# Refining a Nanobody Against a Bacterial Metal-Binding Protein

Near the N-terminus of this bacterial metal-binding protein, a short β-strand forms a surface together with nearby helices and loops. The nanobody examined here covers that surface mainly with its third complementarity-determining region (CDR3), which lies along the strand, backbone to backbone.

Target sequence: MTQPAKIYHHAYFTNQQIADLIQSQAITIGGNKNLKIYGTLKCKSGKRMKRKNRVFFKSEQDAIACGYRPCGNCMRQAYLNNNSAKTD

Starting nanobody: QVQLQESGGGLVQAGGSLRLSCAASGIPFSGNDTAWYRQTPGKQRERIAIISSDGSIAYVDSVKGRFTISRDDAKNTMYLQMNSLIPEDTAVYYCNLIYDGGPIVYWFWGRGTQVTVSS

Structure prediction before any mutation:
């Protein structure tokens, strides 16, 4: 059974709803929908992002499935692995 | 429960043709963004053909003129006709459906079907 990857758009949720989603682990990864990058919820770049650009994912795998790439600042190992895979 | 199932992949000689099918259950293709993606080892999946929710169709340049996406809404099945195949078309091909629920956008994927084009 393949579960869908879900993109939670921050602009539609209150701060309390986001806090509840984090507490239940329904979301663990943040992203920027314009740049198509993802990172941890602790990432400083994510905290400065406007709500209209911010999205959330349950997992890194979901972010990748939706075409997002790792942020070079807060997903350093995933970023380096992703750049390695692109080189021949 | 939503499921997408691809079929029709296999081994084919360069210059040959294949037709891929994707049957969906639990959600209609009609009214949603639906697409074929492909992936080679070590690379990200790339969208190669799409039927948007408004019915418009688009292709990437590398397949334009050789591949045709279509959909039979009554059978809830999407197709990819692949003609004039070249070894560079070798990949796993994935069916994709995007349902925009507003607050949450859902990306559904099939398991993929292997296409191998020999020279």
């Amino acid at each position: 059974m393949t579960q869908p990857a879900k993109i939670y758009h921050h602009a539609y949720f209150t701060n309390q709803q986001i806090a509840d989603l984090i507490q239940s682990q329904a979301i663990t990864i943040g992203g920027n929908k314009n740049l198509k990058i993802y990172g941890t919820l602790k990432c400083k770049s994510g905290k400065r992002m406007k709500r209209k650009n911010r999205v959330f994912f349950k997992s890194e795998q979901d972010a990748i499935a939706c075409g997002y790439r790792p942020c070079g600042n807060c997903m350093r190992q995933a970023y380096l692995n992703n750049n390695s895979a692109k080189t021949d | 429960q939503v499921q997408l199932q691809e079929s029709g992949g296999g081994l084919v000689q360069a210059g040959g043709s294949l037709r891929l099918s994707c049957a969906a259950s639990g959600i209609p293709f009609s009214g949603n963004d639906t697409a074929w993606y492909r992936q080679t080892p070590g690379k990200q999946r790339e969208r190669i053909a799409i039927i948007s929710s408004d019915g418009s169709i688009a292709y990437v340049d590398s397949v334009k003129g050789r591949f045709t996406i279509s959909r039979d809404d009554a059978k809830n099945t999407m197709y990819l006709q692949m003609n004039s195949l070249i070894p560079e078309d070798t990949a796993v091909y994935y069916c994709n459906l995007i349902y925009d629920g507003g607050p949450i956008v859902y990306w559904f994927w099939g398991r993929g079907t292997q296409v191998t084009v020999s020279s």

Residues are numbered sequentially along each chain, without an antibody numbering scheme. Binder residues Pro103, Val105 and Trp107 form backbone hydrogen bonds with target His9, Ile7 and Ala5, respectively. The binder's Ile104, Tyr106 and Phe108 add packing contacts, and its framework Trp109 hydrogen-bonds to the backbone of target Ala65.

Every structure and binding effect here is computed rather than measured. Each variant is built from and compared with the best design so far, called the template.

## 1. Val105→Leu

Predicted affinity after Val105→Leu stands far below that of the template. Valine pairs its backbone with target Ile7, whereas the leucine variant cannot be placed reliably on the target. A compact, β-branched side chain favors an extended backbone and may suit this site better than the longer leucine. Val105 stays.

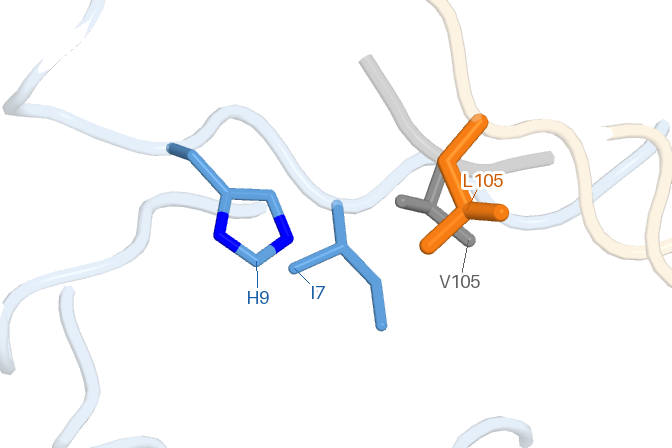
Val105→Leu laid onto the template's pose, with the old side chain gray, the new one orange, and target Ile7 and His9 blue. These views use one predicted model apiece and draw its polar contacts as dashes; the text goes by what most predictions agree on, which may be fewer bonds.

## 2. Trp107→Lys

From what the model says, Trp107→Lys likely diminishes binding greatly. Besides its backbone bond to target Ala5, the tryptophan rests against target Ile7 and Cys66. With lysine, no dependable complex emerges, probably because a flexible, charged chain is a poor replacement for a broad ring on this nonpolar patch. Trp107 is retained.

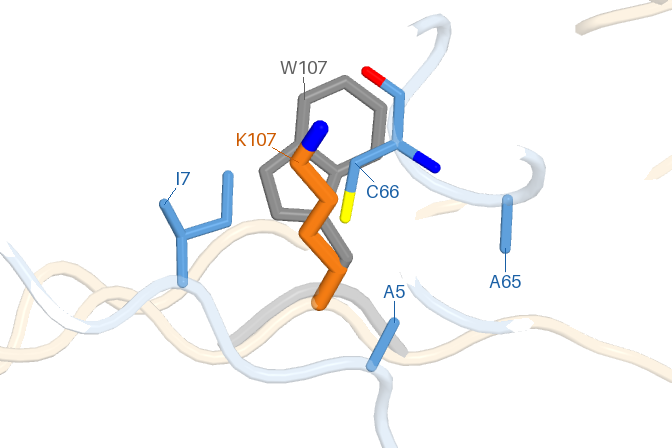
Trp107→Lys laid onto the template's pose, with target Ala5, Ile7, Ala65 and Cys66.

## 3. Gly102→Ala

For the Gly102→Ala variant, the computed strength of binding shrinks sharply. This CDR3 glycine only grazes target His9 and Tyr12, yet with alanine the binding mode becomes uncertain. Such faint contacts do not explain why an added methyl group costs so much in this template. Glycine stays.

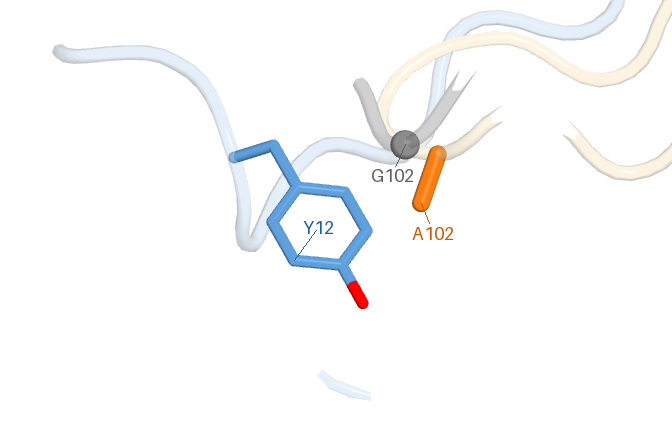
Gly102→Ala beside target Tyr12.

## 4. Ser30→Arg

Of the template and the Ser30→Arg variant, the better predicted binder is the variant. Position 30 lies in CDR1, and neither the small serine nor the long, positively charged arginine touches the target consistently, so the contacts leave the gain unexplained. Arg30 enters the template.

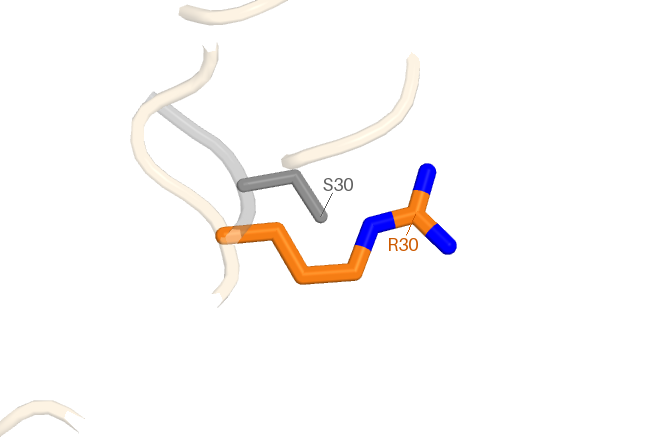
Ser30→Arg, with no target residue close enough to be drawn.

## 5. Pro103→Ala

Pro103→Ala is predicted to be favorable for binding the target. Both residues make the backbone bond to target His9 and sit against target Tyr12 and Phe13. Since the contacts are unchanged, the benefit may come from removing proline's ring, which restricts how the CDR3 backbone can settle. Ala103 is carried forward.

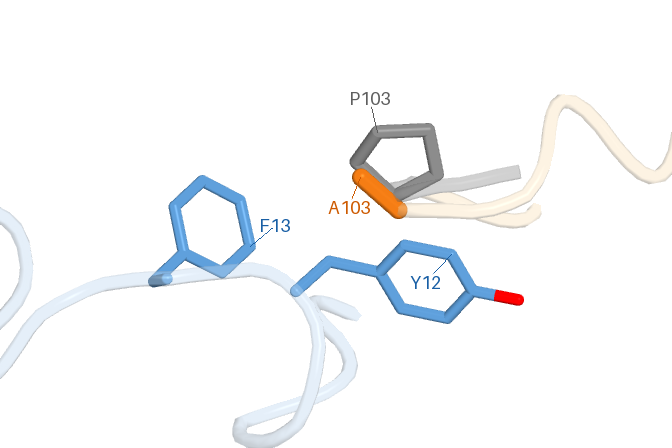
Pro103→Ala beside target Tyr12 and Phe13.

## 6. Ile98→Val and Val105→Thr

Modelled affinity after Ile98→Val and Val105→Thr stands above that of the template. CDR3 position 98 has no lasting contact with the target before or after. In the template, Val105 bonds to the backbone of target Ile7 and leans on target His9. Threonine keeps the backbone bond, packs against Ile7 and hydrogen-bonds to His9, while binder Trp107 gains packing against target Ala5.

Threonine has valine's branched shape but offers a hydroxyl to the histidine. That is a plausible source of the gain, although the two substitutions are not tested separately. Both join the template.

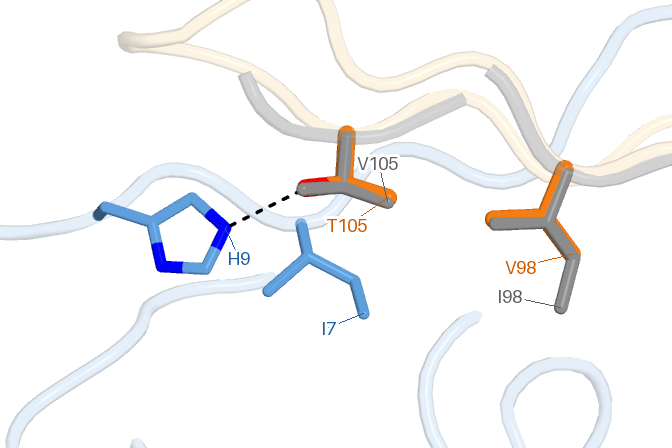
Ile98→Val and Val105→Thr, with target Ile7 and His9.

## 7. Ile104→Thr

According to the model, Ile104→Thr likely weakens binding. Isoleucine lies against target Lys6 and Tyr8, but threonine keeps only the lysine contact. The shorter, more polar side chain seems unable to cover the aromatic ring, suggesting that this position needs hydrophobic reach as well as branching. Ile104 remains.

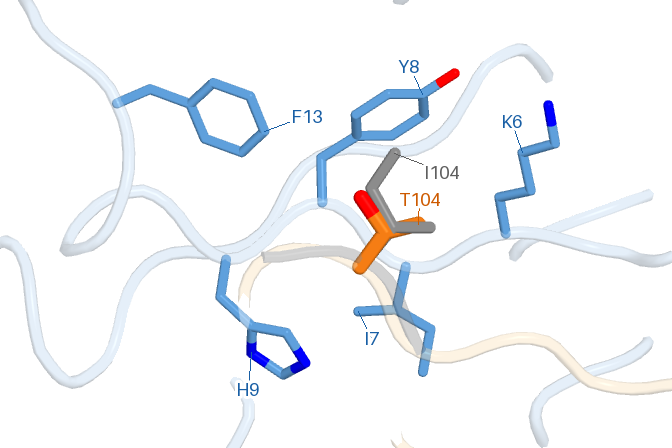
Ile104→Thr among target Lys6, Ile7, Tyr8, His9 and Phe13.

## 8. Thr105→His

For the Thr105→His variant, the expected strength of binding falls. Histidine preserves the backbone bond to target Ile7 and a hydrogen bond to target His9, but its packing shifts from Ile7 to His9. Hydrogen bonding alone therefore appears insufficient, and threonine's compact, branched shape probably matters too. The template keeps Thr105.

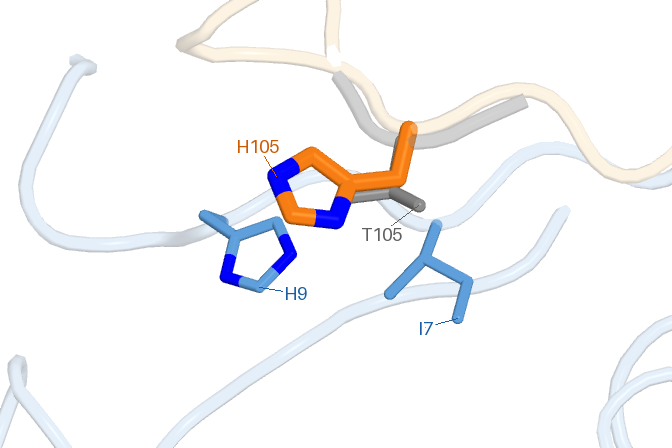
Thr105→His beside target Ile7 and His9.

## 9. Gly102→Pro and Ile104→Pro

Between the template and the variant carrying Gly102→Pro and Ile104→Pro, the better predicted binder is the template, by far. Gly102 brushes target His9 and Tyr12, and Ile104 covers target Lys6 and Tyr8. With two prolines, the model finds no trustworthy arrangement. Proline is rigid and lacks a backbone NH, so either substitution could distort the paired strand. Neither is kept.

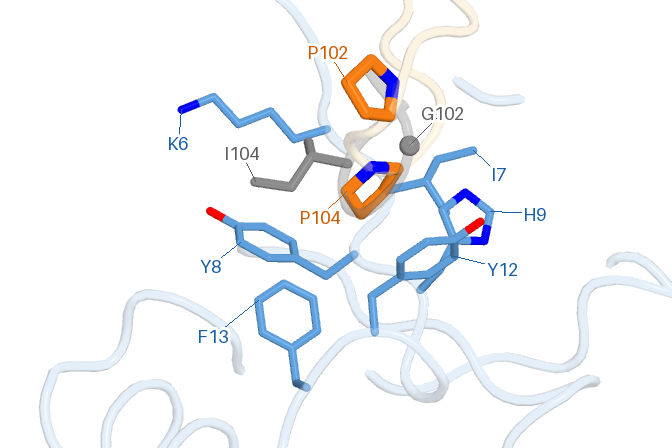
Gly102→Pro and Ile104→Pro laid onto the template's pose, with target Lys6, Ile7, Tyr8, His9, Tyr12 and Phe13.

## 10. Ala103→Pro and Thr105→Val

Together, Ala103→Pro and Thr105→Val are computed to be unfavorable for binding. Both restore starting residues. Position 103 keeps its contacts, and valine keeps the backbone bond to target Ile7 but no longer packs against it. Valine also rests on target His9 without hydrogen-bonding to it. The result fits a preference for a freer backbone at 103 and a hydroxyl at 105, without separating their effects. The template is unchanged.

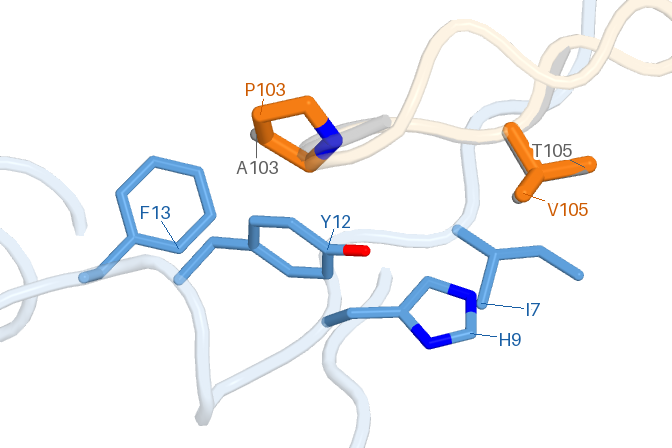
Ala103→Pro and Thr105→Val, with target Ile7, His9, Tyr12 and Phe13.

## 11. Ala103→Leu and Tyr106→Gln

Predicted affinity after Ala103→Leu and Tyr106→Gln stands far below the template's. Ala103 sits against target Tyr12 and Phe13, and Tyr106 against target Pro4 and Lys6, but the variant's placement is too uncertain to assign contacts. Leucine might crowd the aromatic pair, or glutamine might fail to replace tyrosine's flat surface. Either could be responsible, and both are discarded.

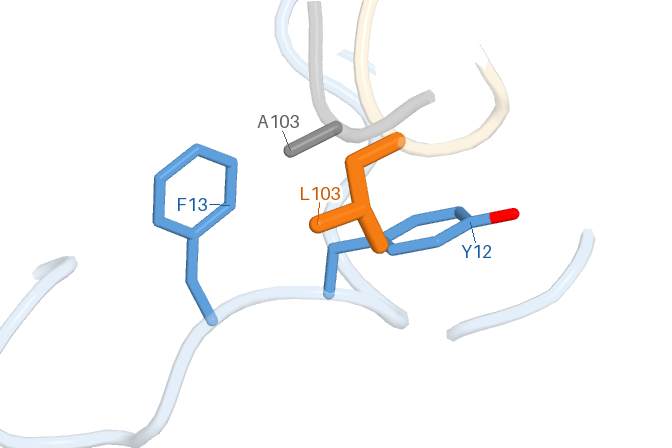
Ala103→Leu laid onto the template's pose, with target Tyr12 and Phe13.

## 12. Tyr106→Trp

The model suggests that Tyr106→Trp has little effect on binding. Tryptophan meets target Pro4 and Lys6 as tyrosine does, although binder Trp109 loses its packing against target Ala65. Either aromatic side chain seems adequate here, with no net benefit from the larger one. Tyr106 stays.

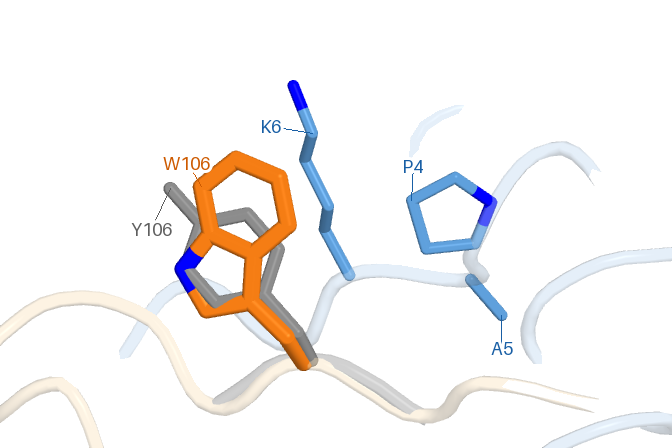
Tyr106→Trp beside target Pro4, Ala5 and Lys6.

## 13. Gly102→Ala

For Gly102→Ala on the current template, the predicted strength of binding persists. Where glycine skims target His9 and Tyr12, alanine settles against Tyr12. The same substitution fares very poorly in variant 3, so its effect appears to depend on the rest of the sequence. Perhaps the methyl group is easier to accommodate once proline no longer follows it, though other positions have changed too. With no gain, Gly102 remains.

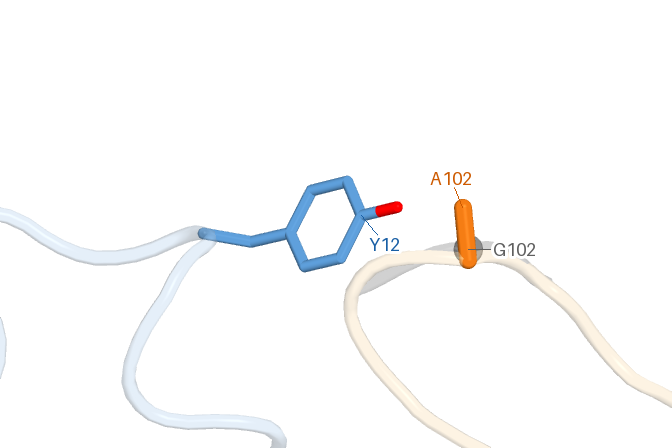
Gly102→Ala next to target Tyr12.

## 14. Ala103→Ser

Of the template and the Ala103→Ser variant, neither is clearly the better predicted binder. Serine keeps the backbone bond to target His9 and the contacts with target Tyr12 and Phe13. Its hydroxyl seems to fit without finding a new partner. Ala103 is retained.

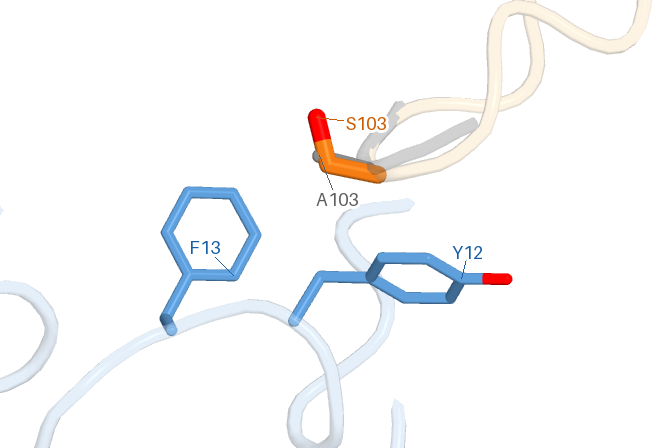
Ala103→Ser beside target Tyr12 and Phe13.

## 15. Ser52→Lys

Ser52→Lys is computed to have essentially no effect on binding. This CDR2 position makes no consistent contact with the target as serine or as lysine, so the added length and charge presumably have little to act on. Ser52 stays.

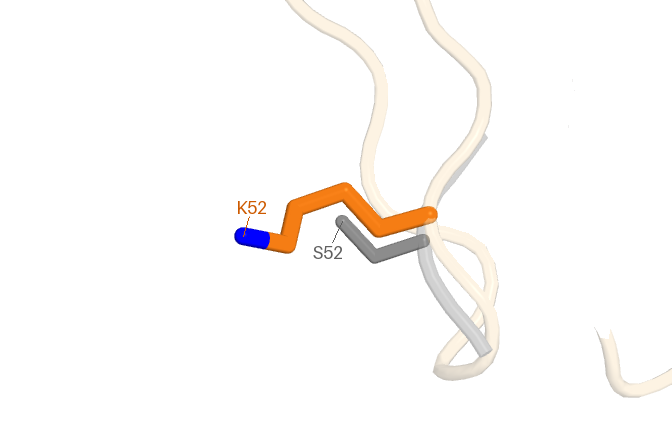
Ser52→Lys, with no target residue near enough to be drawn.

## 16. Ala103→Asn

Expected affinity after Ala103→Asn stands about level with that of the template. Like alanine, asparagine bonds to the backbone of target His9 and lies against target Tyr12 and Phe13. The site appears to accept a modest polar side chain without rewarding it. The template keeps Ala103.

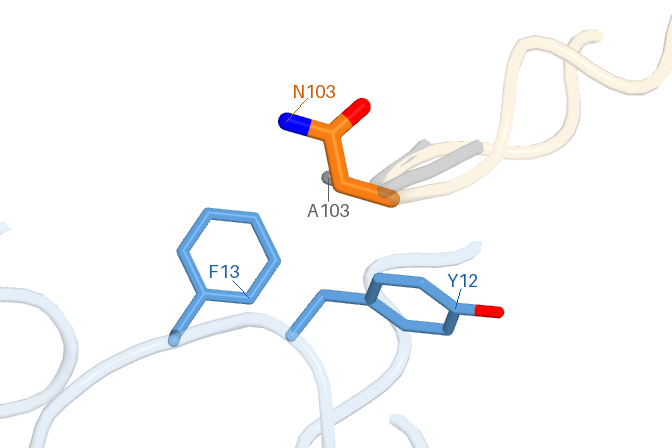
Ala103→Asn beside target Tyr12 and Phe13.

## The resulting design

The best design overall is variant 6, which carries Ser30→Arg, Ile98→Val, Pro103→Ala and Val105→Thr. It is predicted to bind far better than the starting nanobody, and its interface is modelled with confidence.

Final nanobody: QVQLQESGGGLVQAGGSLRLSCAASGIPFRGNDTAWYRQTPGKQRERIAIISSDGSIAYVDSVKGRFTISRDDAKNTMYLQMNSLIPEDTAVYYCNLVYDGGAITYWFWGRGTQVTVSS

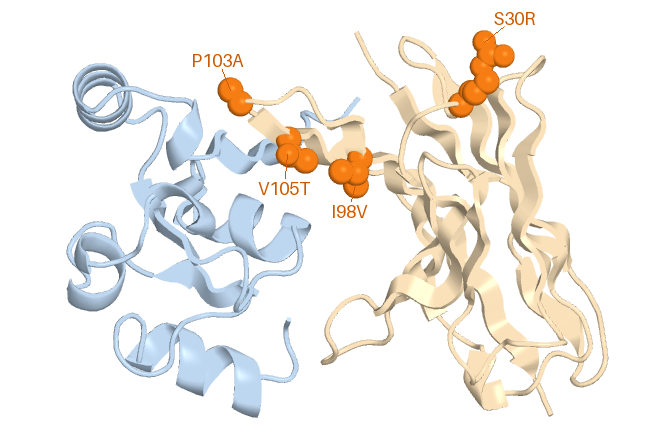
The whole final complex, with the target pale blue, the binder pale orange and the side chains that differ from the start as orange spheres.

## What this target wants from a binder

The predictions favor an extended CDR3 whose positions 103, 105 and 107 pair with the backbone of target His9, Ile7 and Ala5. At binder position 103, alanine does better than proline, and serine or asparagine serves about as well as alanine. At 105, the best design has a compact threonine that both packs against target Ile7 and hydrogen-bonds to target His9.

Around this pairing, the predictions favor nonpolar and aromatic side chains on the binder: isoleucine at 104 for target Lys6 and Tyr8, tyrosine or tryptophan at 106 for target Pro4 and Lys6, and tryptophan at 107 for target Ala5, Ile7 and Cys66. Binder Gln1, Phe108 and Trp109 touch target Met1, Pro4 and Ala65, respectively, but alternatives there are untested. Binder Arg30 is favored for reasons the contacts do not reveal.

The predictions disfavor leucine or histidine at binder position 105, threonine at 104 and lysine at 107. They also disfavor prolines at both 102 and 104, and leucine at 103 combined with glutamine at 106. Glycine is the safer choice at 102, where tolerance of alanine depends on the rest of the design.